# Substitutions in a minibinder against a YdhG-like protein

The target was a YdhG-like domain-containing protein from Actinomycetes.

Target sequence: MTMNRNSEVDAFMETVGHPQKEAVEYLRAVILEAEPELTEQVKWNAPSFCRDGTDRITFQLKSRDVQLIFHRGVAVKDDAATFSFEDPSGLLKWRTADRGLVTFKDLDDIKAHEEAFVGLVGRWVRA

Starting binder: QETPEEQANFMAALIRDSFIDLEEAIQKAEKALKEGDKKGTEEYLDKVLNIIDFIKQNVEEFIKHVRKYLSQ

In silico complex, binder last:
């Protein structure tokens, strides 16, 4: 059990009926193990991962795919339009300059890209 | 701390993103249907339904946050 795991998120996930719940839980564990400084909470009806009090990565559980929003929290940043982040993995599909979506089809897709994803998470939460 | 207004604005942005996805999925379903691609058509129709469900959930959260803001 990692020190950044939150029992309230565990309890929430027990109630979740997502068709790929096993894949969601696998990816949640990958994120928490890769980045011990992240904390987690339930927000927007999904697990959300925080650094320094700001949500940075949030599951979207209403899609059949396994999806994550990479973002900089709810407050619009002064540099949002000019923010730049290089993603050599190609996993991010950008919605704005500082908000993007990562989508995995299933658990096999997650495992196939796990190393690149872990690298992406580390770079993102420090950006 | 995050305000209800900031949370509502964030939810509005996610909703707008989802409408872009919905329009694209409908266009792809139309293209697949026109091309006689039965399997592809069904896949995009299923995606349309999933996106609608997601939009509904995000709209419900948006309304919740707006109402909280208005009650302050």
């Amino acid at each position: 059990m990692t020190m950044n795991r939150n029992s309230e998120v565990d309890a929430f996930m027990e109630t979740v009926g997502h068709p790929q719940k096993e894949a969601v839980e696998y990816l949640r564990a990958v994120i928490l193990e890769a980045e011990p400084e992240l904390t987690e909470q339930v927000k927007w009806n999904a697990p959300s991962f925080c650094r320094d009090g700001t949500d940075r990565i949030t599951f979207q559980l209403k899609s059949r795919d396994v999806q994550l929003i990479f973002h900089r929290g709810v407050a619009v940043k002064d540099d949002a339009a000019t923010f730049s982040f290089e993603d050599p993995s190609g996993l991010l599909k950008w919605r704005t300059a500082d908000r993007g979506l990562v989508t995995f089809k299933d658990l096999d897709d997650i495992k196939a890209h796990e190393e690149a994803f872990v690298g992406l998470v580390g770079r993102w939460v420090r950006a | 701390q995050e305000t209800p207004e900031e949370q509502a604005n964030f939810m509005a942005a996610l909703i707008r993103d989802s409408f872009i996805d919905l329009e694209e999925a409908i266009q792809k379903a139309e293209k697949a249907l026109k091309e006689g691609d039965k399997k592809g058509t069904e896949e995009y129709l299923d995606k349309v339904l999933n996106i609608i469900d997601f939009i509904k959930q995000n709209v419900e959260e948006f309304i919740k946050h707006v109402r909280k803001y208005l009650s302050q």

All structures and binding outcomes described here were computed, and none came from an assay.

## Candidate 1

The starting binder, the first template, received Q to Y at position 7, D to Q at 17 and F to Y at 54. Q7 had grazed target W44, D17 had formed a salt bridge with target R99, and F54 had rested against target Q60 and K62. The predicted outcome was a large decline in binding. No reliable pose emerged, possibly because the bridge was lost. The template was kept, as it was whenever a candidate failed to improve on it.

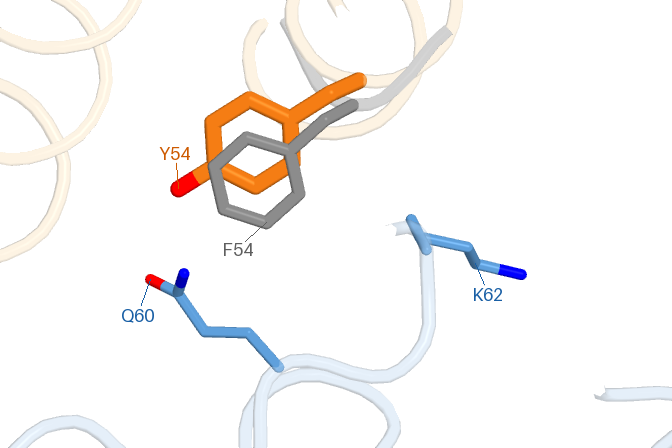
F to Y at position 54, overlaid on the template's pose near target Q60 and K62 (old side chain gray, new orange, target blue). These views use one predicted model apiece and draw its polar contacts as dashes; the description keeps to bonds found in a majority of the models.

## Candidate 2

The substitutions were E to I at position 6, F to R at 10 and A to M at 13. E6 had contacted target V74 and A75, F10 had nestled against target W44, H71 and V74, and A13 had skimmed target R99. Our calculations indicated that the set strongly disfavored complex formation. The pose became uncertain; arginine probably suited the largely nonpolar patch poorly.

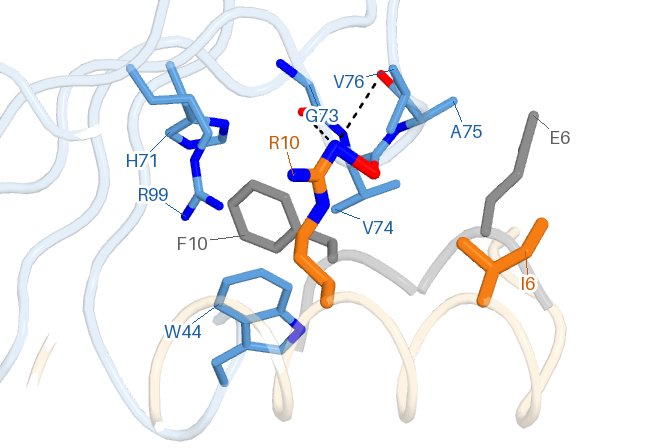
F to R at position 10 and E to I at 6, near target W44, H71 and V74.

## Candidate 3

This candidate carried E to L at position 2, E to D at 6 and L to M at 14. E2 had paired with target K43, E6 had touched target V74 and A75, and L14 had met target I69. These substitutions likely disfavored complex formation. The K43 bridge and A75 contact disappeared, while M14 also reached target R99; no single cause stood out.

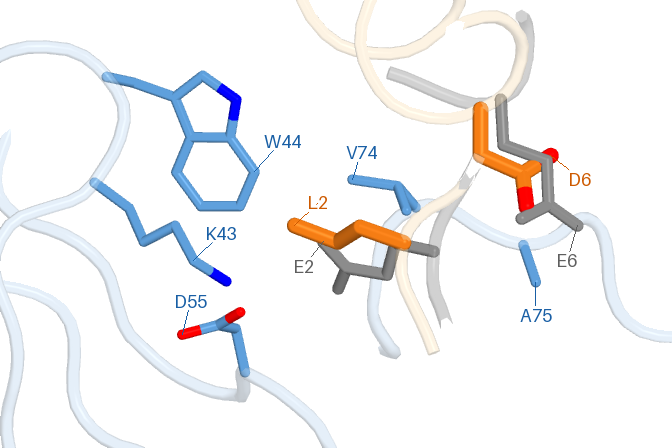
E to L at position 2 and E to D at 6, near target K43, V74 and A75.

## Candidate 4

Next came A to L at position 13, D to N at 17 and N to D at 50. A13 and D17 had faced target R99, and N50, in the second helix, had touched target R64. Relative to the template, predicted affinity was greatly lowered. No pose was dependable, perhaps because asparagine kept the shape of D17 without its charge.

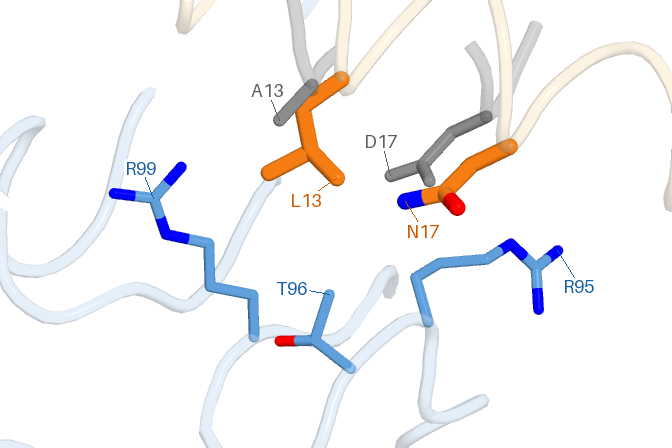
D to N at position 17 and A to L at 13, near target R95 and R99.

## Candidate 5

The binder received E to I at position 2, A to Y at 13 and D to Y at 21. E2 and D21 had bridged to target K43 and R95, respectively, and A13 had lain near target R99. The computed result was a steep decline in binding. The complex was unresolved, and the added rings may have crowded the target's arginines.

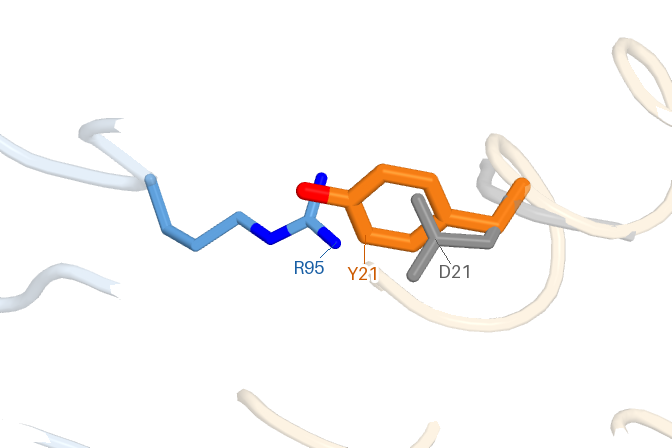
D to Y at position 21, overlaid on the template's pose beside target R95.

## Candidate 6

F to Q at position 10, D to W at 21 and N to Y at 50 replaced residues touching target W44, R95 and R64, respectively. Calculations indicated that these strongly disfavored association. No credible pose remained, plausibly reflecting lost aromatic contact at 10 or excess bulk elsewhere.

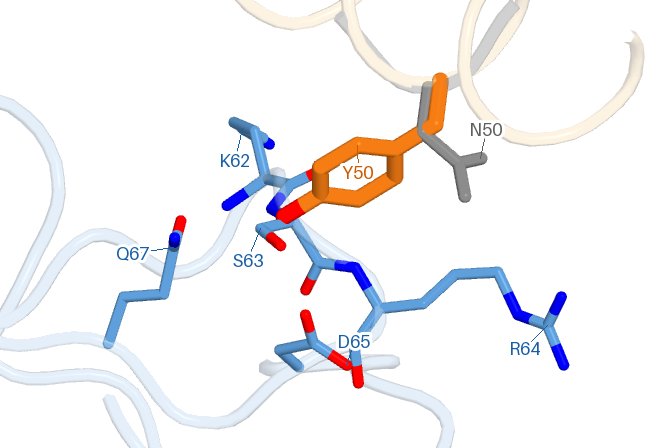
N to Y at position 50, overlaid on the template's pose near target S63, R64 and D65.

## Candidate 7

E to R at position 6, D to L at 17 and D to L at 21 replaced acids beside target V74, R99 and R95, respectively. The combination likely hindered complex formation severely. The binder could not be placed reliably, probably because the target's arginines had lost their countercharges.

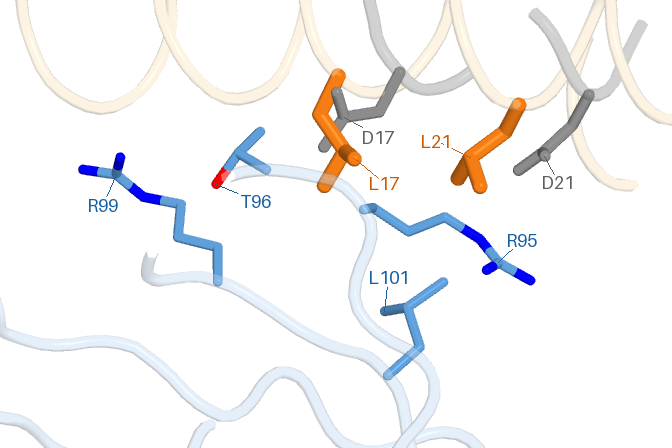
D to L at positions 17 and 21, near target R95 and R99.

## Candidate 8

This candidate combined Q to I at position 7, F to Y at 10 and D to L at 17. Q7 and F10 had adjoined target W44, and D17 had paired with target R99. Modelled affinity fell far below the template's. The pose was again indeterminate, as with each earlier loss of D17.

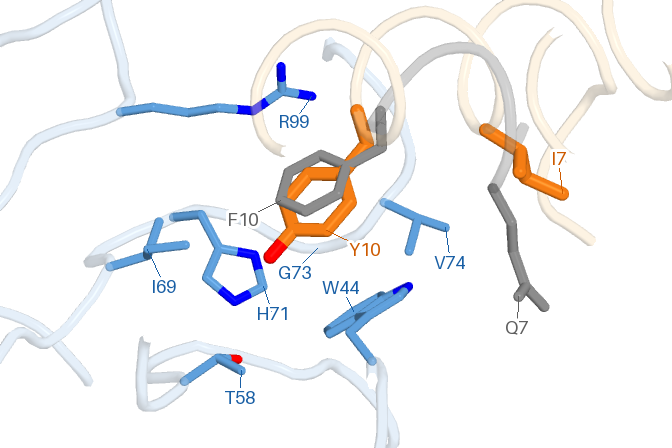
F to Y at position 10 and Q to I at 7, near target W44, H71 and V74.

## Candidate 9

The substitutions were F to Q at position 10, which had met target W44, H71 and V74, and Q to D at 57, which had met target K62. The predicted outcome was a large decline in binding. No trustworthy pose appeared, suggesting that an acid near K62 could not offset the missing ring.

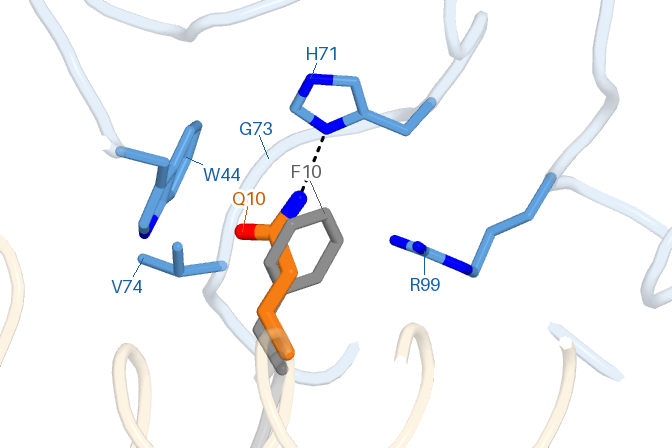
F to Q at position 10, near target W44, H71 and V74.

## Candidate 10

The binder received E to P at position 2, Q to N at 7 and F to Q at 54. E2 had bridged to target K43 but lain near the like-charged target D55, Q7 had grazed target W44, and F54 had covered target Q60 and K62. Our calculations indicated that the set strongly favored complex formation, and it became the template.

P2 touched target V74, N7 hydrogen-bonded to W44, and Q54 extended its contacts to target S63. Binder N50 also gained a hydrogen bond to the target R64 backbone. A better polar match may explain the gain, although no substitution was tested alone.

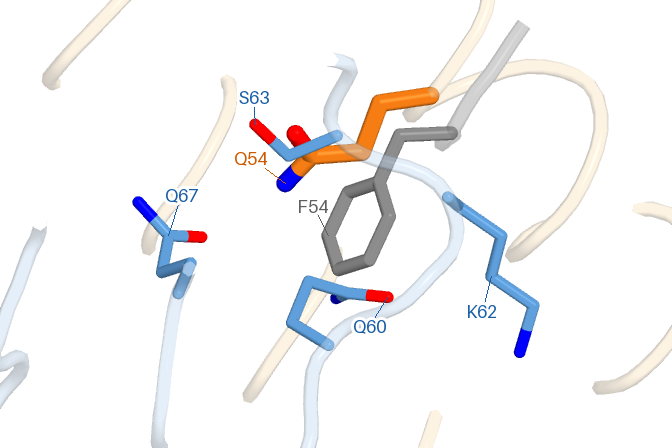
F to Q at position 54, near target Q60, K62 and S63.

## Candidate 11

Next came F to M at position 10, M to R at 11 and L to G at 49. F10 and M11 had flanked target W44, and L49 had brushed target R64. These likely disfavored complex formation. R11 hydrogen-bonded to the W44 backbone, but M10 missed target V74 and binder N7 lost its hydrogen bond, suggesting a poorer fit around W44.

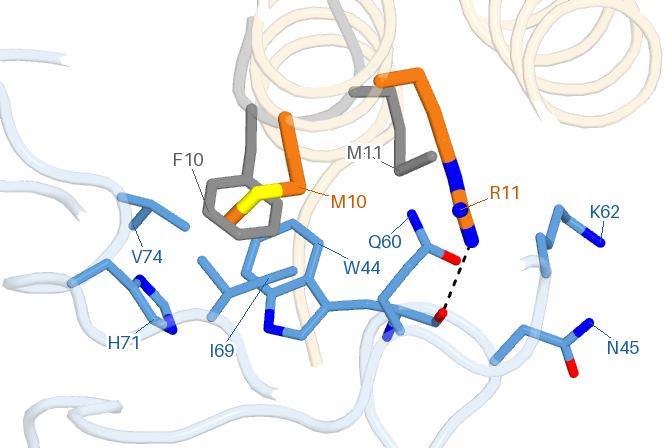
F to M at position 10 and M to R at 11, near target W44, H71 and V74.

## Candidate 12

This candidate carried N to D at position 50, Q to R at 57 and E to W at 61. N50 had hydrogen-bonded to target R64, Q57 had touched target K62, and E61 had engaged target N45 and K62. Predicted affinity was greatly lowered. D50 bridged to R64 and R57 bonded to the K62 backbone, but K62 lost its salt bridge and gained a positive neighbor, which was probably costly.

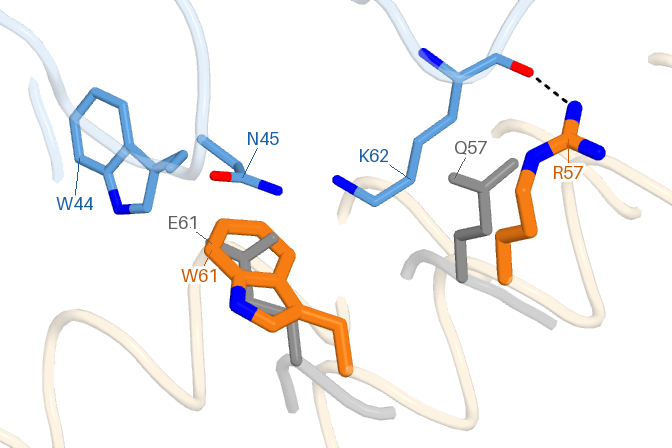
E to W at position 61 and Q to R at 57, near target W44, N45 and K62.

## Candidate 13

F to P at position 10, D to G at 17 and E to D at 24 replaced partners of target W44, R99 and K93, respectively. The computed outcome was a sharp decline in binding. No pose was reliable; proline and glycine probably destabilized the first helix while also removing its contacts.

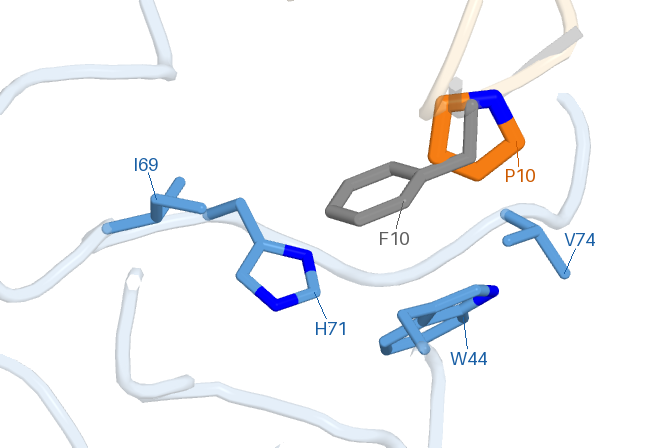
F to P at position 10, overlaid on the template's pose near target W44, H71 and V74.

## Candidate 14

The substitutions were N to L at position 7, which had hydrogen-bonded to target W44, and Q to L at 54, which had touched target Q60, K62 and S63. Calculations indicated that the pair strongly disfavored association. Both leucines stayed in contact, but the hydrogen bond, the S63 contact and binder M11's contact with W44 vanished. At least one site apparently needed its amide.

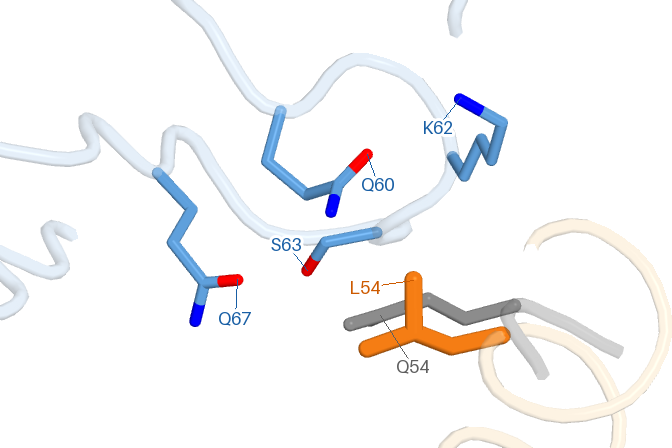
Q to L at position 54, near target Q60, K62 and S63.

## Candidate 15

The binder received D to E at position 17, E to R at 24 and D to A at 46. These had engaged target R99, K93 and R64, respectively. The set likely impaired complex formation greatly. E17 preserved its salt bridge, but R24 sat near target R95 and A46 lost contact. Charge repulsion and fewer hydrogen bonds to R64 were plausible causes.

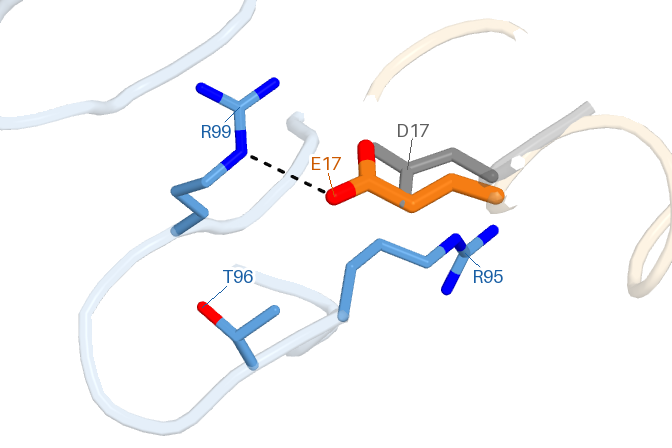
D to E at position 17, near target R95 and R99.

## Candidate 16

This candidate combined E to Q at position 6, N to D at 50 and N to Q at 58. E6 had touched target V74, while N50 and N58 had hydrogen-bonded to target R64 and K62, respectively. Predicted affinity was raised, and this became the template.

Q6 made only glancing contact, and Q58 touched K62 without the hydrogen bond. D50 bonded to target S63 and the R64 backbone. An acid plausibly suited this basic loop, although it had not rescued candidates 4 or 12.

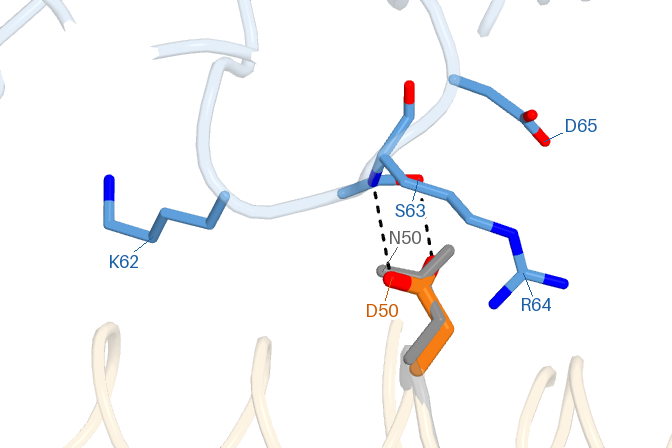
N to D at position 50, near target S63 and R64.

## Candidate 17

Next came F to Y at position 10, D to S at 21 and D to Q at 50. F10 had met target W44, H71 and V74, D21 had bridged to target K93 and R95, and D50 had bonded to target S63 and R64. The predicted outcome was essentially no change, and the template stayed.

Y10 kept the ring's contacts, so tyrosine was probably not the main problem in candidate 8. S21 hydrogen-bonded to R95 and binder E24 paired with it, perhaps offsetting the hydrogen bonds lost with Q50.

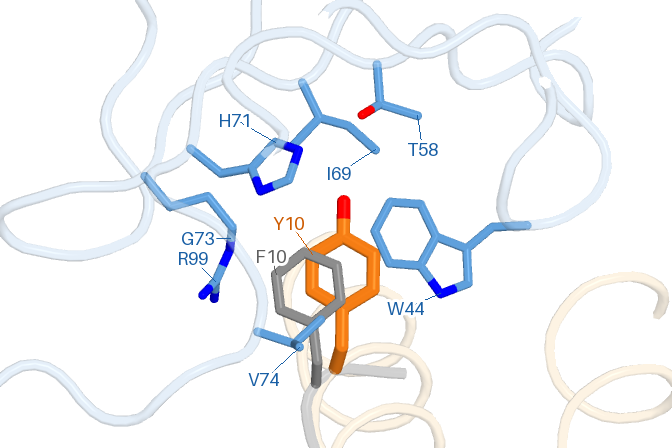
F to Y at position 10, near target W44, H71 and V74.

## Candidate 18

The substitutions were D to T at position 21, which had bridged to target K93 and R95, and H to F at 65, which had no lasting target contact. Our calculations indicated that the pair favored complex formation, and it became the template.

T21 hydrogen-bonded to R95, binder I20 leaned against that arginine, and binder E24 switched to it from K93. This arrangement may have held R95 better, but it also arose in candidate 17. F65 made no steady contact, so any contribution from it was unexplained.

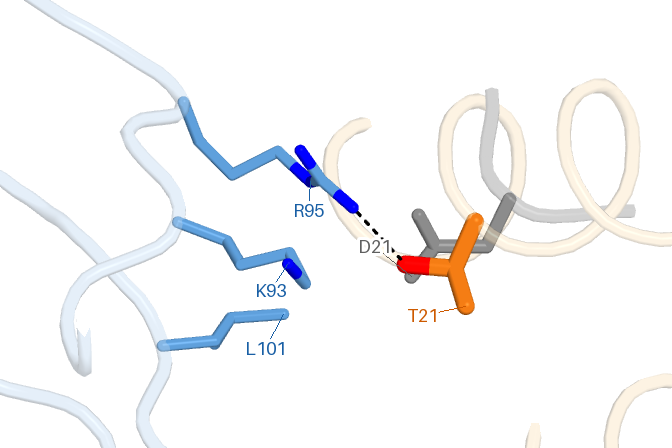
D to T at position 21, near target K93 and R95.

## Candidate 19

The binder received M to I at position 11, I to E at 20 and Q to E at 54. M11 had touched target W44, I20 had touched target R95, and Q54 had hydrogen-bonded to target Q60. The set likely disfavored complex formation strongly. I11 kept its contact and E20 bridged to R95, but E54 left Q60 and binder D50 lost its hydrogen bonds. Neighboring acids at 50 and 54 may have repelled each other.

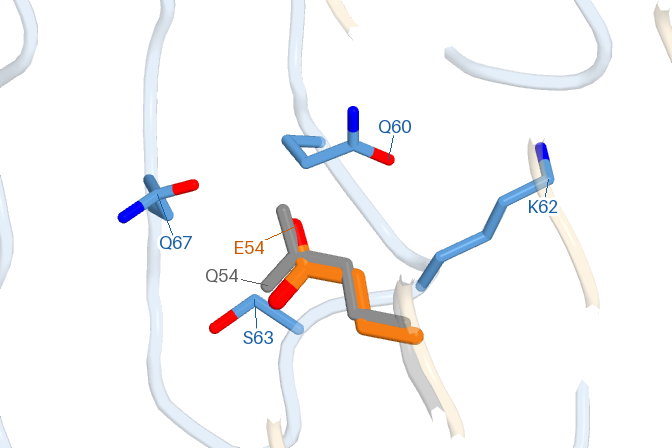
Q to E at position 54, near target Q60, K62 and S63.

## Final design and target preferences

Candidate 18 was the best overall, carrying the substitutions of candidates 10, 16 and 18. Its interface was modelled confidently, and its predicted binding far exceeded that of the starting binder.

Final binder: QPTPEQNANFMAALIRDSFITLEEAIQKAEKALKEGDKKGTEEYLDKVLDIIDQIKQQVEEFIKFVRKYLSQ

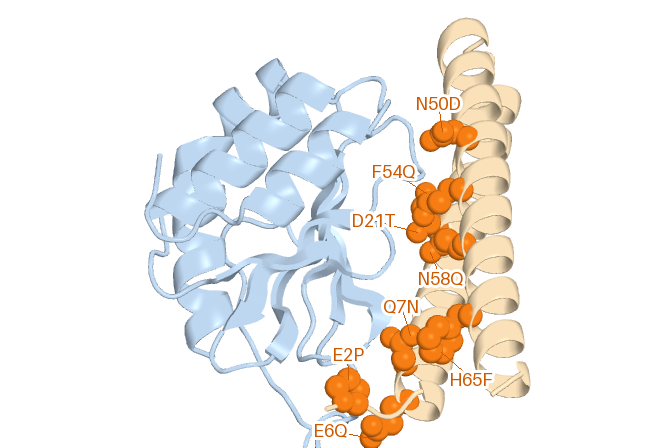
The final complex, with the target pale blue, the binder pale orange and substituted side chains as orange spheres.

On the binder's first helix, the predictions favored an aromatic ring at 10 against target W44, H71 and V74, a hydrogen-bonding N7 beside W44, and nonpolar M11 and L14 against W44 and target I69. They favored D17 opposite target R99, with I20, a small polar residue at 21 and E24 around target R95.

On the second helix, they favored polar partners for the target's loops: D50 at S63 and R64, a neutral Q54 at Q60, glutamines at 57 and 58 along K62, and E61 at N45 and K62.

Because substitutions came in groups, individual effects remained inferences. The predictions argued against losing the ring at 10 or the charge at 17, bulky nonpolar residues at 21, leucine or glutamate at 54, positive charges beside target K62 or R95, and helix breakers within the first helix.